Side-chain replacements in a minibinder for a WXG100 protein

The target is a WXG100 family type VII secretion target from Pseudonocardia, possibly one domain of the full protein: MPELQPSTLRVDPDKIRSMISTYENAANRVYSILTDLNRRGRIEVPWAADRVSVEMTSHYNAQVFDGEYSTYAAIKKYESELRAVTRTLRDILAGYERTEAEAEAAVLAAGRPGGGS

The starting binder has 68 residues: MSPAERRRRRRRLNRRIERALERIRELLRRLARDSDPDEVLEELRRQGEEGIDLVIEALEDIFEALRR

Predicted structure:
């Protein structure tokens, strides 16, 4: 049997709020990195007109930006996961807030003191 | 660093980023069902920080290559 959670929270909701802020800021930072990479990271004009320079530019742009396994694609997936963390944490926080509201309503409805703590 | 060595380094960085994201996915699954969320939350914090360092390292690798 997993541990029963007492009427008080096992996790400080302020820790959850802090983690949401941390991950949201991290996701925004990754978004800025992706924007900067798109703006400044492409080689649009090969350094020379010969076939080797054209081919090396194409391989670079594909490896960094355009392929399914490109660096850009990996970083973009990572941004998405950071935002998924924030969504999951918000759901957890909402559950804790709902539990606290239910406990408060039960106390008010019963007229009962807060207990023997 | 040679172009071939830089391509290999970039592939290794991309794989490390993919592994970091898989670790976060596993932690999210555990968070949804685990009875001890404090340990999972602390590990999430550590993994998030490590993943950002990898992303920054990948960015620096790209811009270093462009300066040549």
């Amino acid at each position: 049997m997993p541990e029963l959670q007492p009427s008080t929270l096992r996790v400080d909701p302020d820790k959850i709020r802090s983690m949401i802020s941390t991950y949201e800021n991290a996701a925004n930072r990754v978004y800025s990195i992706l924007t900067d990479l798109n703006r400044r990271g492409r080689i649009e004009v090969p350094w020379a007109a010969d076939r080797v320079s054209v081919e090396m530019t194409s391989h670079y742009n594909a490896q960094v930006f355009d392929g399914e396994y490109s660096t850009y694609a990996a970083i973009k997936k990572y941004e998405s996961e950071l935002r998924a963390v924030t969504r999951t944490l918000r759901d957890i926080l909402a559950g804790y807030e709902r539990t606290e509201a239910e406990a408060e309503a039960a106390v008010l409805a019963a007229g009962r003191p807060g207990g023997g703590s | 660093m040679s172009p071939a060595e830089r391509r290999r380094r970039r592939r290794r960085l991309n794989r490390r980023i993919e592994r970091a994201l898989e670790r976060i996915r596993e932690l999210l699954r555990r968070l949804a069902r685990d009875s001890d969320p404090d340990e999972v939350l602390e590990e999430l914090r550590r993994q998030g920080e490590e993943g950002i360092d990898l992303v920054i390292e990948a960015l620096e690798d790209i811009f270093e290559a462009l300066r040549r």

The site is a long, mostly helical surface. Binder helix 1 runs along target residues including Gln63, Thr71, Ala74, Lys77, Glu81 and Ile92, while helix 2 passes Met19, Tyr23, Ile33, Leu37 and Tyr60. All structures and binding outcomes here come from computation, not measurement.

Each mutant carries one replacement in the binder and is compared with the baseline, the best design up to that point.

1. What happens on changing phenylalanine 63 to lysine? In helix 2, Phe63 rests against the target's Leu37 and Arg40. Prediction: Binding is much weaker, and the mutant has no reliable placement on the target. Lysine probably cannot replace the ring's broad nonpolar surface, and it brings a positive charge close to Arg40.

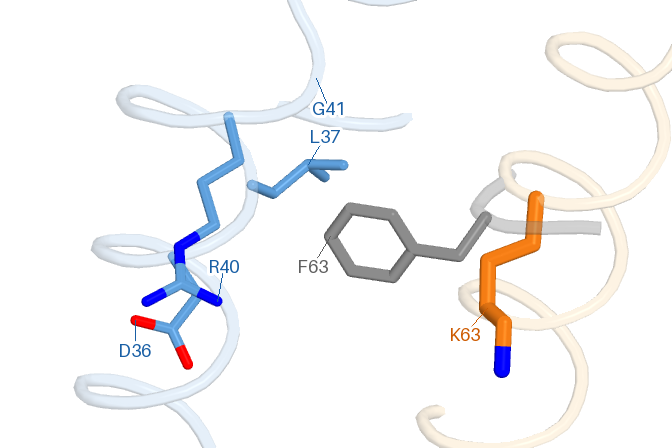
Phenylalanine 63 to lysine near target Asp36, Leu37, Arg40 and Gly41, with the old side chain gray, the new one orange and target residues blue. Dashes in these pictures mark polar contacts in a single prediction; the description keeps to bonds found in a majority of the models.

2. How does changing leucine 28 to lysine compare? This helix 1 leucine touches the target's Ala84, Val85 and Thr88. Prediction: The mutant scores far above the baseline and takes its place. Lys28 forms a salt bridge with target Glu81 and still touches Ala84 and Val85. Elsewhere, binder Pro3 gains contact with target Met56, and binder Leu31 with target Leu89. Lysine likely fits because its hydrocarbon stem covers nonpolar surface while its tip reaches an acid.

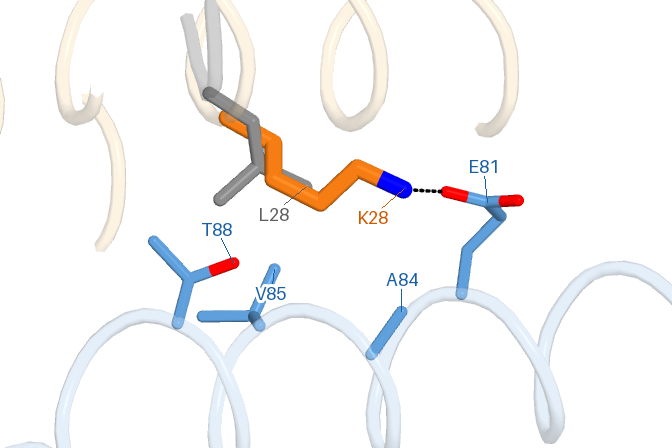
Leucine 28 to lysine, with target Glu81, Ala84, Val85 and Thr88.

3. What about leucine 31 to alanine? Leu31, farther along helix 1, nestles against the target's Thr88, Leu89 and Ile92. Prediction: The modelled interaction gets much weaker, and no dependable bound arrangement emerges. A methyl group is presumably too short to cover this hydrophobic patch.

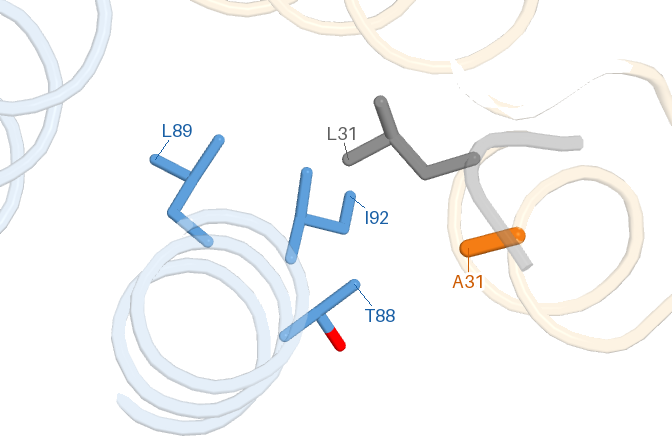
Leucine 31 to alanine, with target Thr88, Leu89 and Ile92.

4. What follows from changing leucine 66 to proline? Near the end of helix 2, Leu66 meets the target's Gly41, Ile43 and Tyr60. Prediction: This mutant comes out behind. Pro66 makes no lasting contact with the target, although binder Phe63 picks up target Gly41. Proline has less reach and lacks the amide hydrogen used in a helix, so lost packing and a disturbed final turn may both contribute.

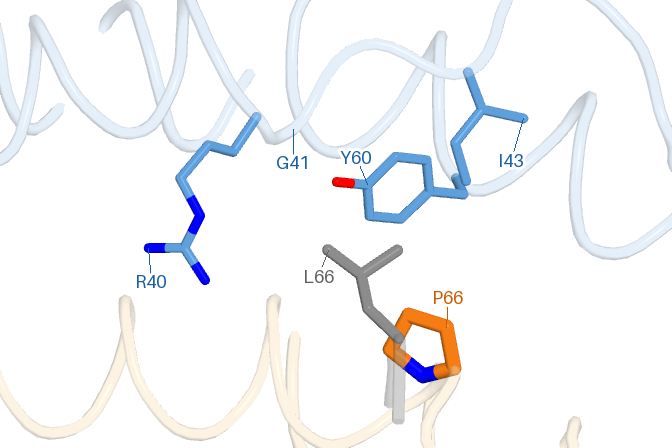
Leucine 66 to proline, with target Arg40, Gly41, Ile43 and Tyr60.

5. How does the binder respond to changing arginine 7 to serine? Early in helix 1, Arg7 lies against target Gln63 and shares a backbone hydrogen bond with it. Prediction: Binding is stronger, and this mutant becomes the baseline. Ser7 keeps the backbone bond and adds a side-chain hydrogen bond to Gln63. A short hydroxyl group may suit this close polar partner better than a long, flexible arginine.

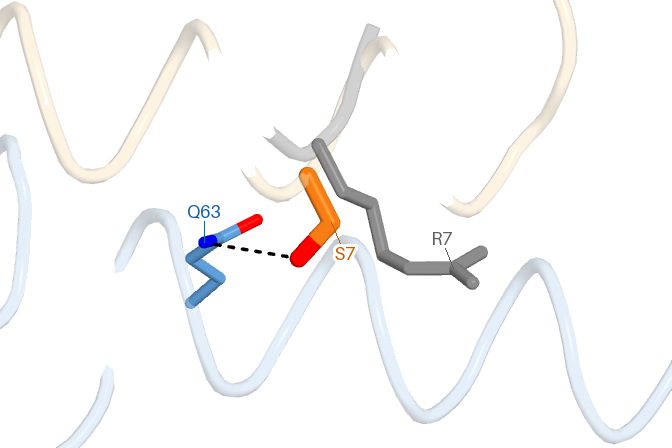
Arginine 7 to serine, with target Gln63.

6. And arginine 11 to serine? One turn along the helix, Arg11 only grazes target Gln63. Prediction: The mutant scores level with the baseline and is not kept. Ser11 hydrogen-bonds to Gln63, but that residue already has binder partners, so another may add little.

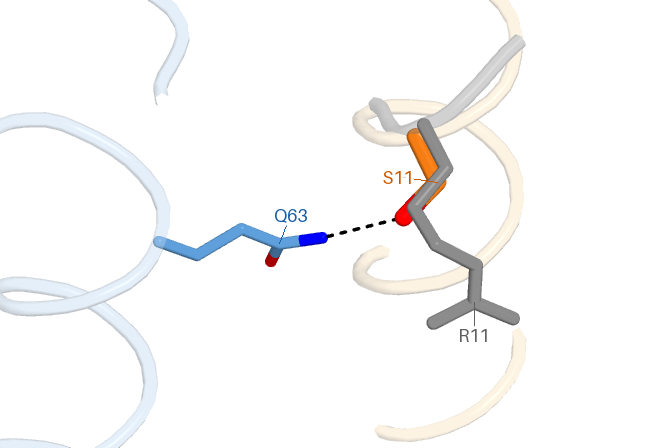
Arginine 11 to serine, with target Gln63.

7. What is the effect of changing proline 3 to valine? Pro3, at the start of helix 1, touches target Met56. Prediction: The modelled interaction is essentially unchanged, and proline stays. Val3 touches the same methionine, suggesting that either small nonpolar side chain serves here.

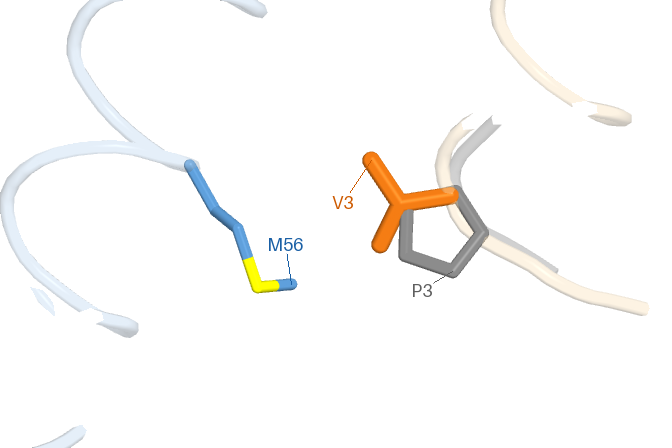
Proline 3 to valine, with target Met56.

8. How does leucine 44 to phenylalanine fare? In helix 2, Leu44 contacts the target's Tyr23 and Val85, and its backbone hydrogen-bonds to Tyr23. Prediction: The replacement is computed to be highly unfavorable. Yet Phe44 retains all these interactions, and binder Leu21 gains contact with target Glu81. The contacts do not explain the drop, though the larger, rigid ring could strain the fit.

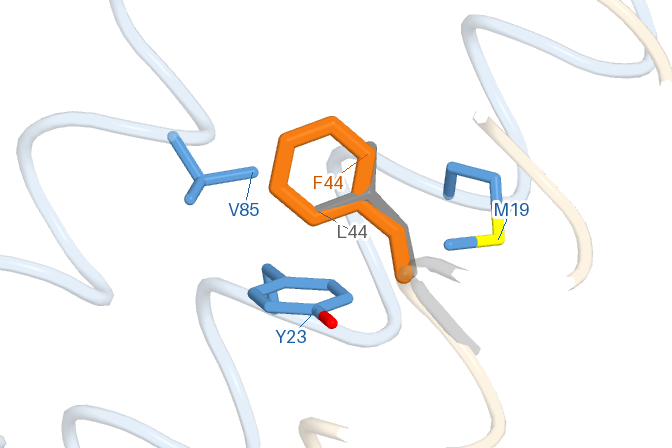
Leucine 44 to phenylalanine, with target Met19, Tyr23 and Val85.

9. What comes of changing asparagine 14 to alanine? From helix 1, Asn14 sits against target Thr71 and hydrogen-bonds both to it and to the backbone of target Tyr69. Prediction: The two designs come out about even, so asparagine remains. Ala14 merely brushes target Tyr69, Ser70, Thr71 and Ala74. Binder Ile17 gains target Ile75 and Tyr78, while binder Arg10 loses target Val64. The new packing may offset the missing hydrogen bonds, or those bonds may be worth little more than bonds to water.

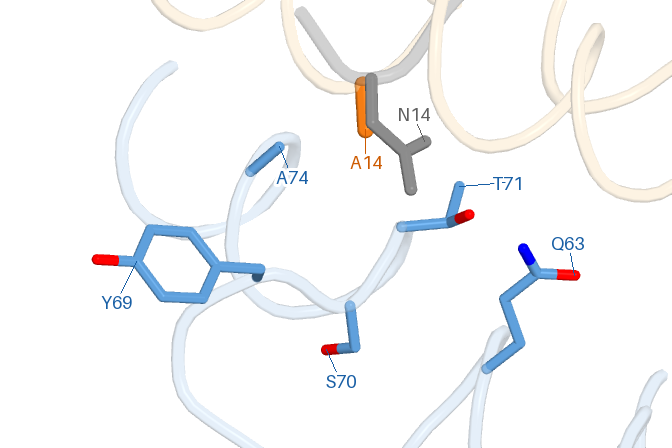
Asparagine 14 to alanine, with target Gln63, Tyr69, Ser70, Thr71 and Ala74.

10. What about arginine 25 to proline? Arg25, within helix 1, lies along target Glu81 and forms a salt bridge with it. Prediction: The mutant falls far below the baseline, and its position on the target becomes uncertain. Proline removes the charge pair and probably kinks the helix; this mutant cannot separate the two effects.

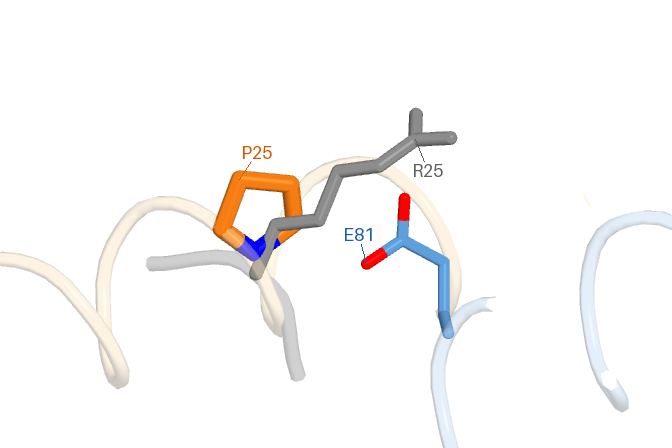
Arginine 25 to proline, with target Glu81.

11. What happens on changing leucine 41 to asparagine? Leu41, in helix 2, leans on target Met19. Prediction: Binding is far weaker, with no convincing model of the complex. Although similar to leucine in size, asparagine is polar and is likely costly to bury against methionine.

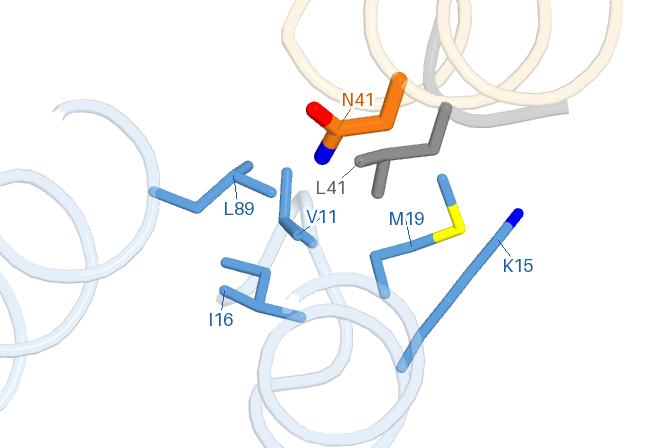
Leucine 41 to asparagine, with target Val11, Lys15, Ile16, Met19 and Leu89.

12. How does isoleucine 62 to alanine compare? Late in helix 2, Ile62 fits among the target's Leu37, Val64 and Thr71. Prediction: This mutant finishes well behind the baseline. Ala62 makes only glancing contact with target Leu37 and Tyr60, probably leaving a hydrophobic hollow unfilled.

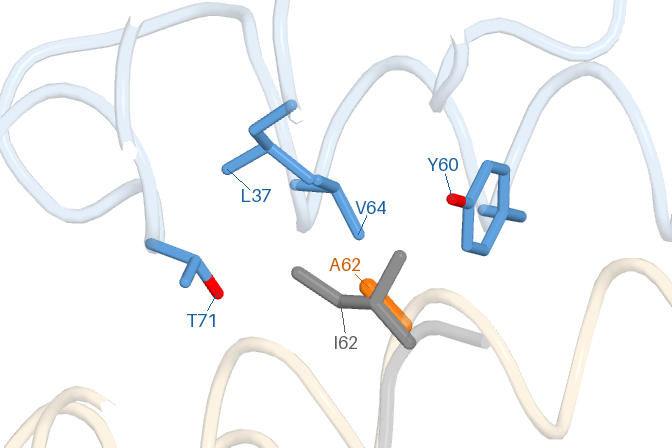
Isoleucine 62 to alanine, with target Leu37, Tyr60, Val64 and Thr71.

13. What follows from changing isoleucine 17 to leucine? Ile17, in helix 1, rests on target Ala74. Prediction: The modelled interaction gets weaker. Leu17 just skims target Ile75. Binder Glu18 loses its salt bridge to target Lys77, and binder Leu21 and Lys28 lose target Tyr78 and Val85, respectively. Contacts gained elsewhere, including binder Leu31 with target Thr88, do not compensate. The two side chains are isomers, so the different branching probably shifts how the helix sits.

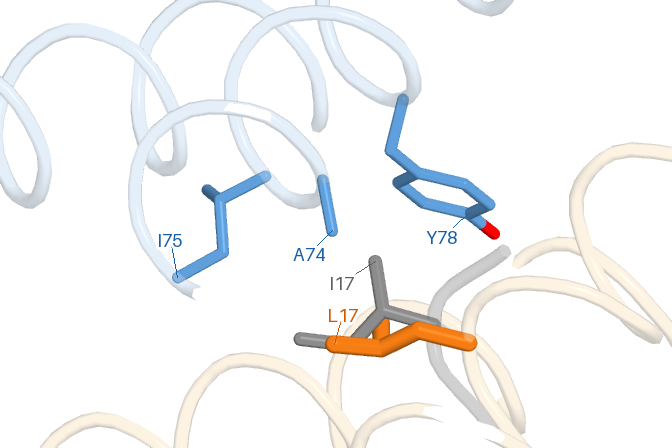
Isoleucine 17 to leucine, with target Ala74, Ile75 and Tyr78.

14. And arginine 33 to lysine? At the end of helix 1, Arg33 has no persistent partner on the target. Prediction: There is no appreciable change, and arginine stays. Lys33 also lacks a partner, though binder Leu41 gains contact with target Lys15. Preserving the charge away from the interface presumably alters little.

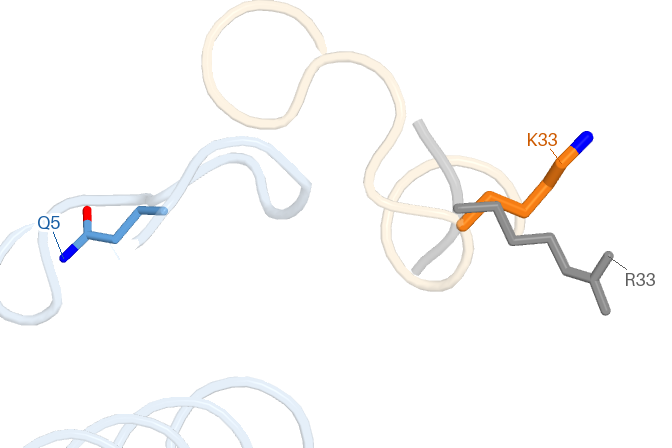
Arginine 33 to lysine, with target Gln5.

15. What is the effect of changing glycine 48 to aspartate? The backbone of Gly48, in helix 2, hydrogen-bonds to target Tyr78. Prediction: The mutant scores about the same and is set aside. Asp48 contacts target Thr22 and Tyr23 instead. Binder Ile52 loses target Ala26, while binder Leu21, Leu31 and Leu44 gain target Glu81, Thr88 and Met19, respectively. The interface seems to absorb the added side chain by trading contacts.

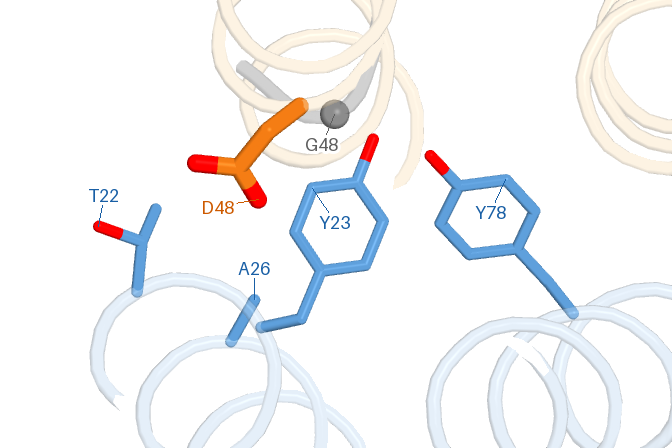
Glycine 48 to aspartate, with target Thr22, Tyr23, Ala26 and Tyr78.

16. How does isoleucine 56 to valine fare? Ile56, in helix 2, lightly touches the target's Arg29 and Ile33. Prediction: The replacement is computed to be neutral and is not adopted. Val56 makes the same faint contacts, so the missing carbon probably contributes little.

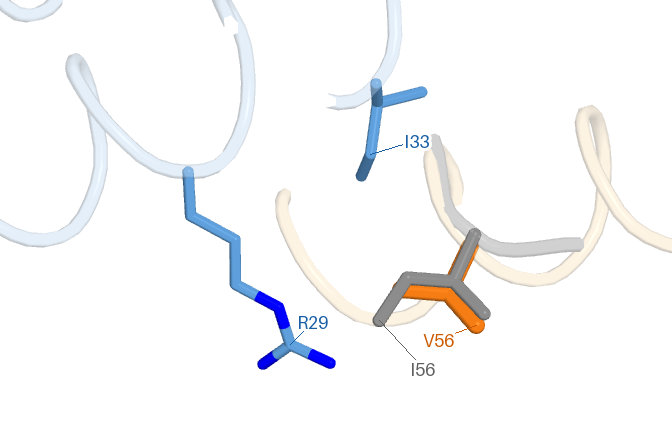
Isoleucine 56 to valine, with target Arg29 and Ile33.

17. What comes of changing glutamate 18 to leucine? In helix 1, Glu18 forms a salt bridge with target Lys77. Prediction: The mutant comes out ahead and is the new baseline. Leu18 gives up the salt bridge and settles against target Ala74. Covering that nonpolar spot may be worth more than a charge pair that competes with water.

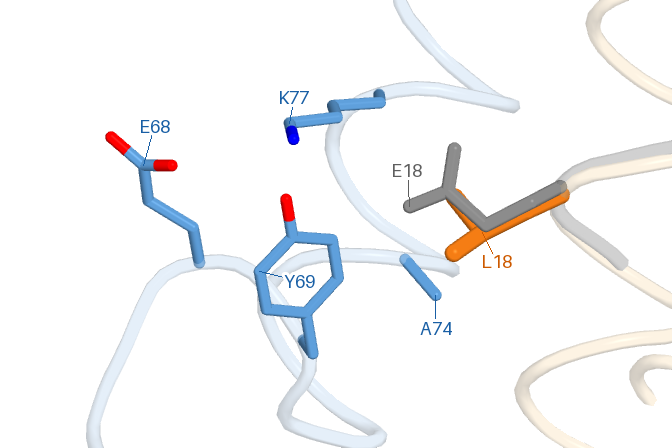
Glutamate 18 to leucine, with target Glu68, Tyr69, Ala74 and Lys77.

18. How does the binder respond to changing aspartate 38 to glutamate? Near the start of helix 2, Asp38 forms a salt bridge with target Lys15. Prediction: Binding holds steady, and aspartate is retained. Glu38 makes the same bridge, likely because the flexible lysine can meet an acid of either length.

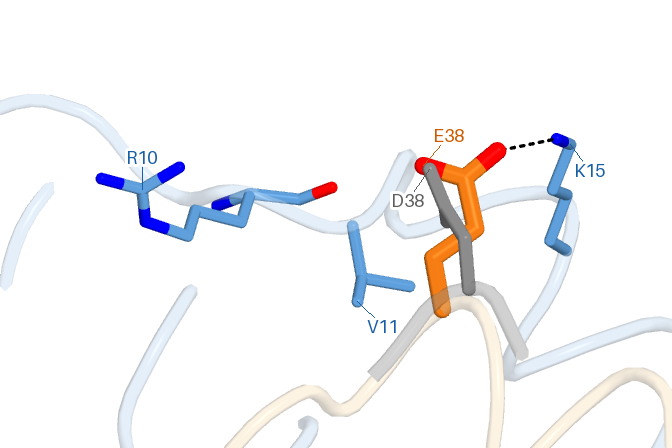
Aspartate 38 to glutamate, with target Arg10, Val11 and Lys15.

19. What about isoleucine 52 to methionine? Midway along helix 2, Ile52 touches target Ala26. Prediction: The mutant scores on a par with the baseline, which stands. Met52 reaches target Val30 as well as Ala26, but the cost of ordering a more flexible side chain may cancel the added contact.

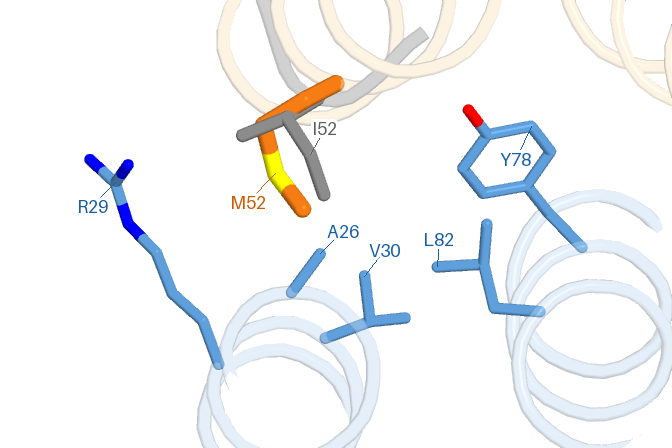
Isoleucine 52 to methionine, with target Ala26, Arg29, Val30, Tyr78 and Leu82.

The best design combines leucine 28 to lysine, arginine 7 to serine and glutamate 18 to leucine. Its predicted binding is much stronger than the starting binder's, and its interface is modelled with confidence: MSPAERSRRRRRLNRRILRALERIRELKRRLARDSDPDEVLEELRRQGEEGIDLVIEALEDIFEALRR

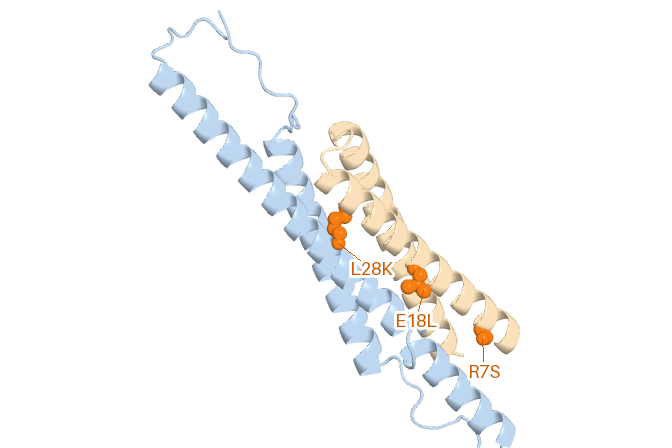
The final complex, with the target pale blue, the binder pale orange and the side chains that differ from the start as orange spheres.

What does this target want from a binder? The predictions favor substantial nonpolar side chains along both helices: binder Leu31 against target Leu89 and Ile92, Leu41 against Met19, Leu44 against Tyr23 and Val85, Ile62 against Leu37 and Val64, Phe63 beside Arg40, and Leu66 against Ile43 and Tyr60. Shape counts too, since binder position 17 prefers isoleucine to leucine, and position 44 prefers leucine to phenylalanine.

They also favor binder Lys28 alongside Arg25 to pair with target Glu81, a small hydrogen-bonding serine at binder position 7 for target Gln63, and leucine at binder position 18 over target Ala74. Binder positions 3, 11, 14, 33, 38, 48, 52 and 56 tolerate the replacements tried, with no predicted gain, even where a contact is added. The changes to avoid, on these predictions, are shrinking the nonpolar anchors, making them polar or charged as at positions 41 and 63, and putting proline into the helices at 25 or 66.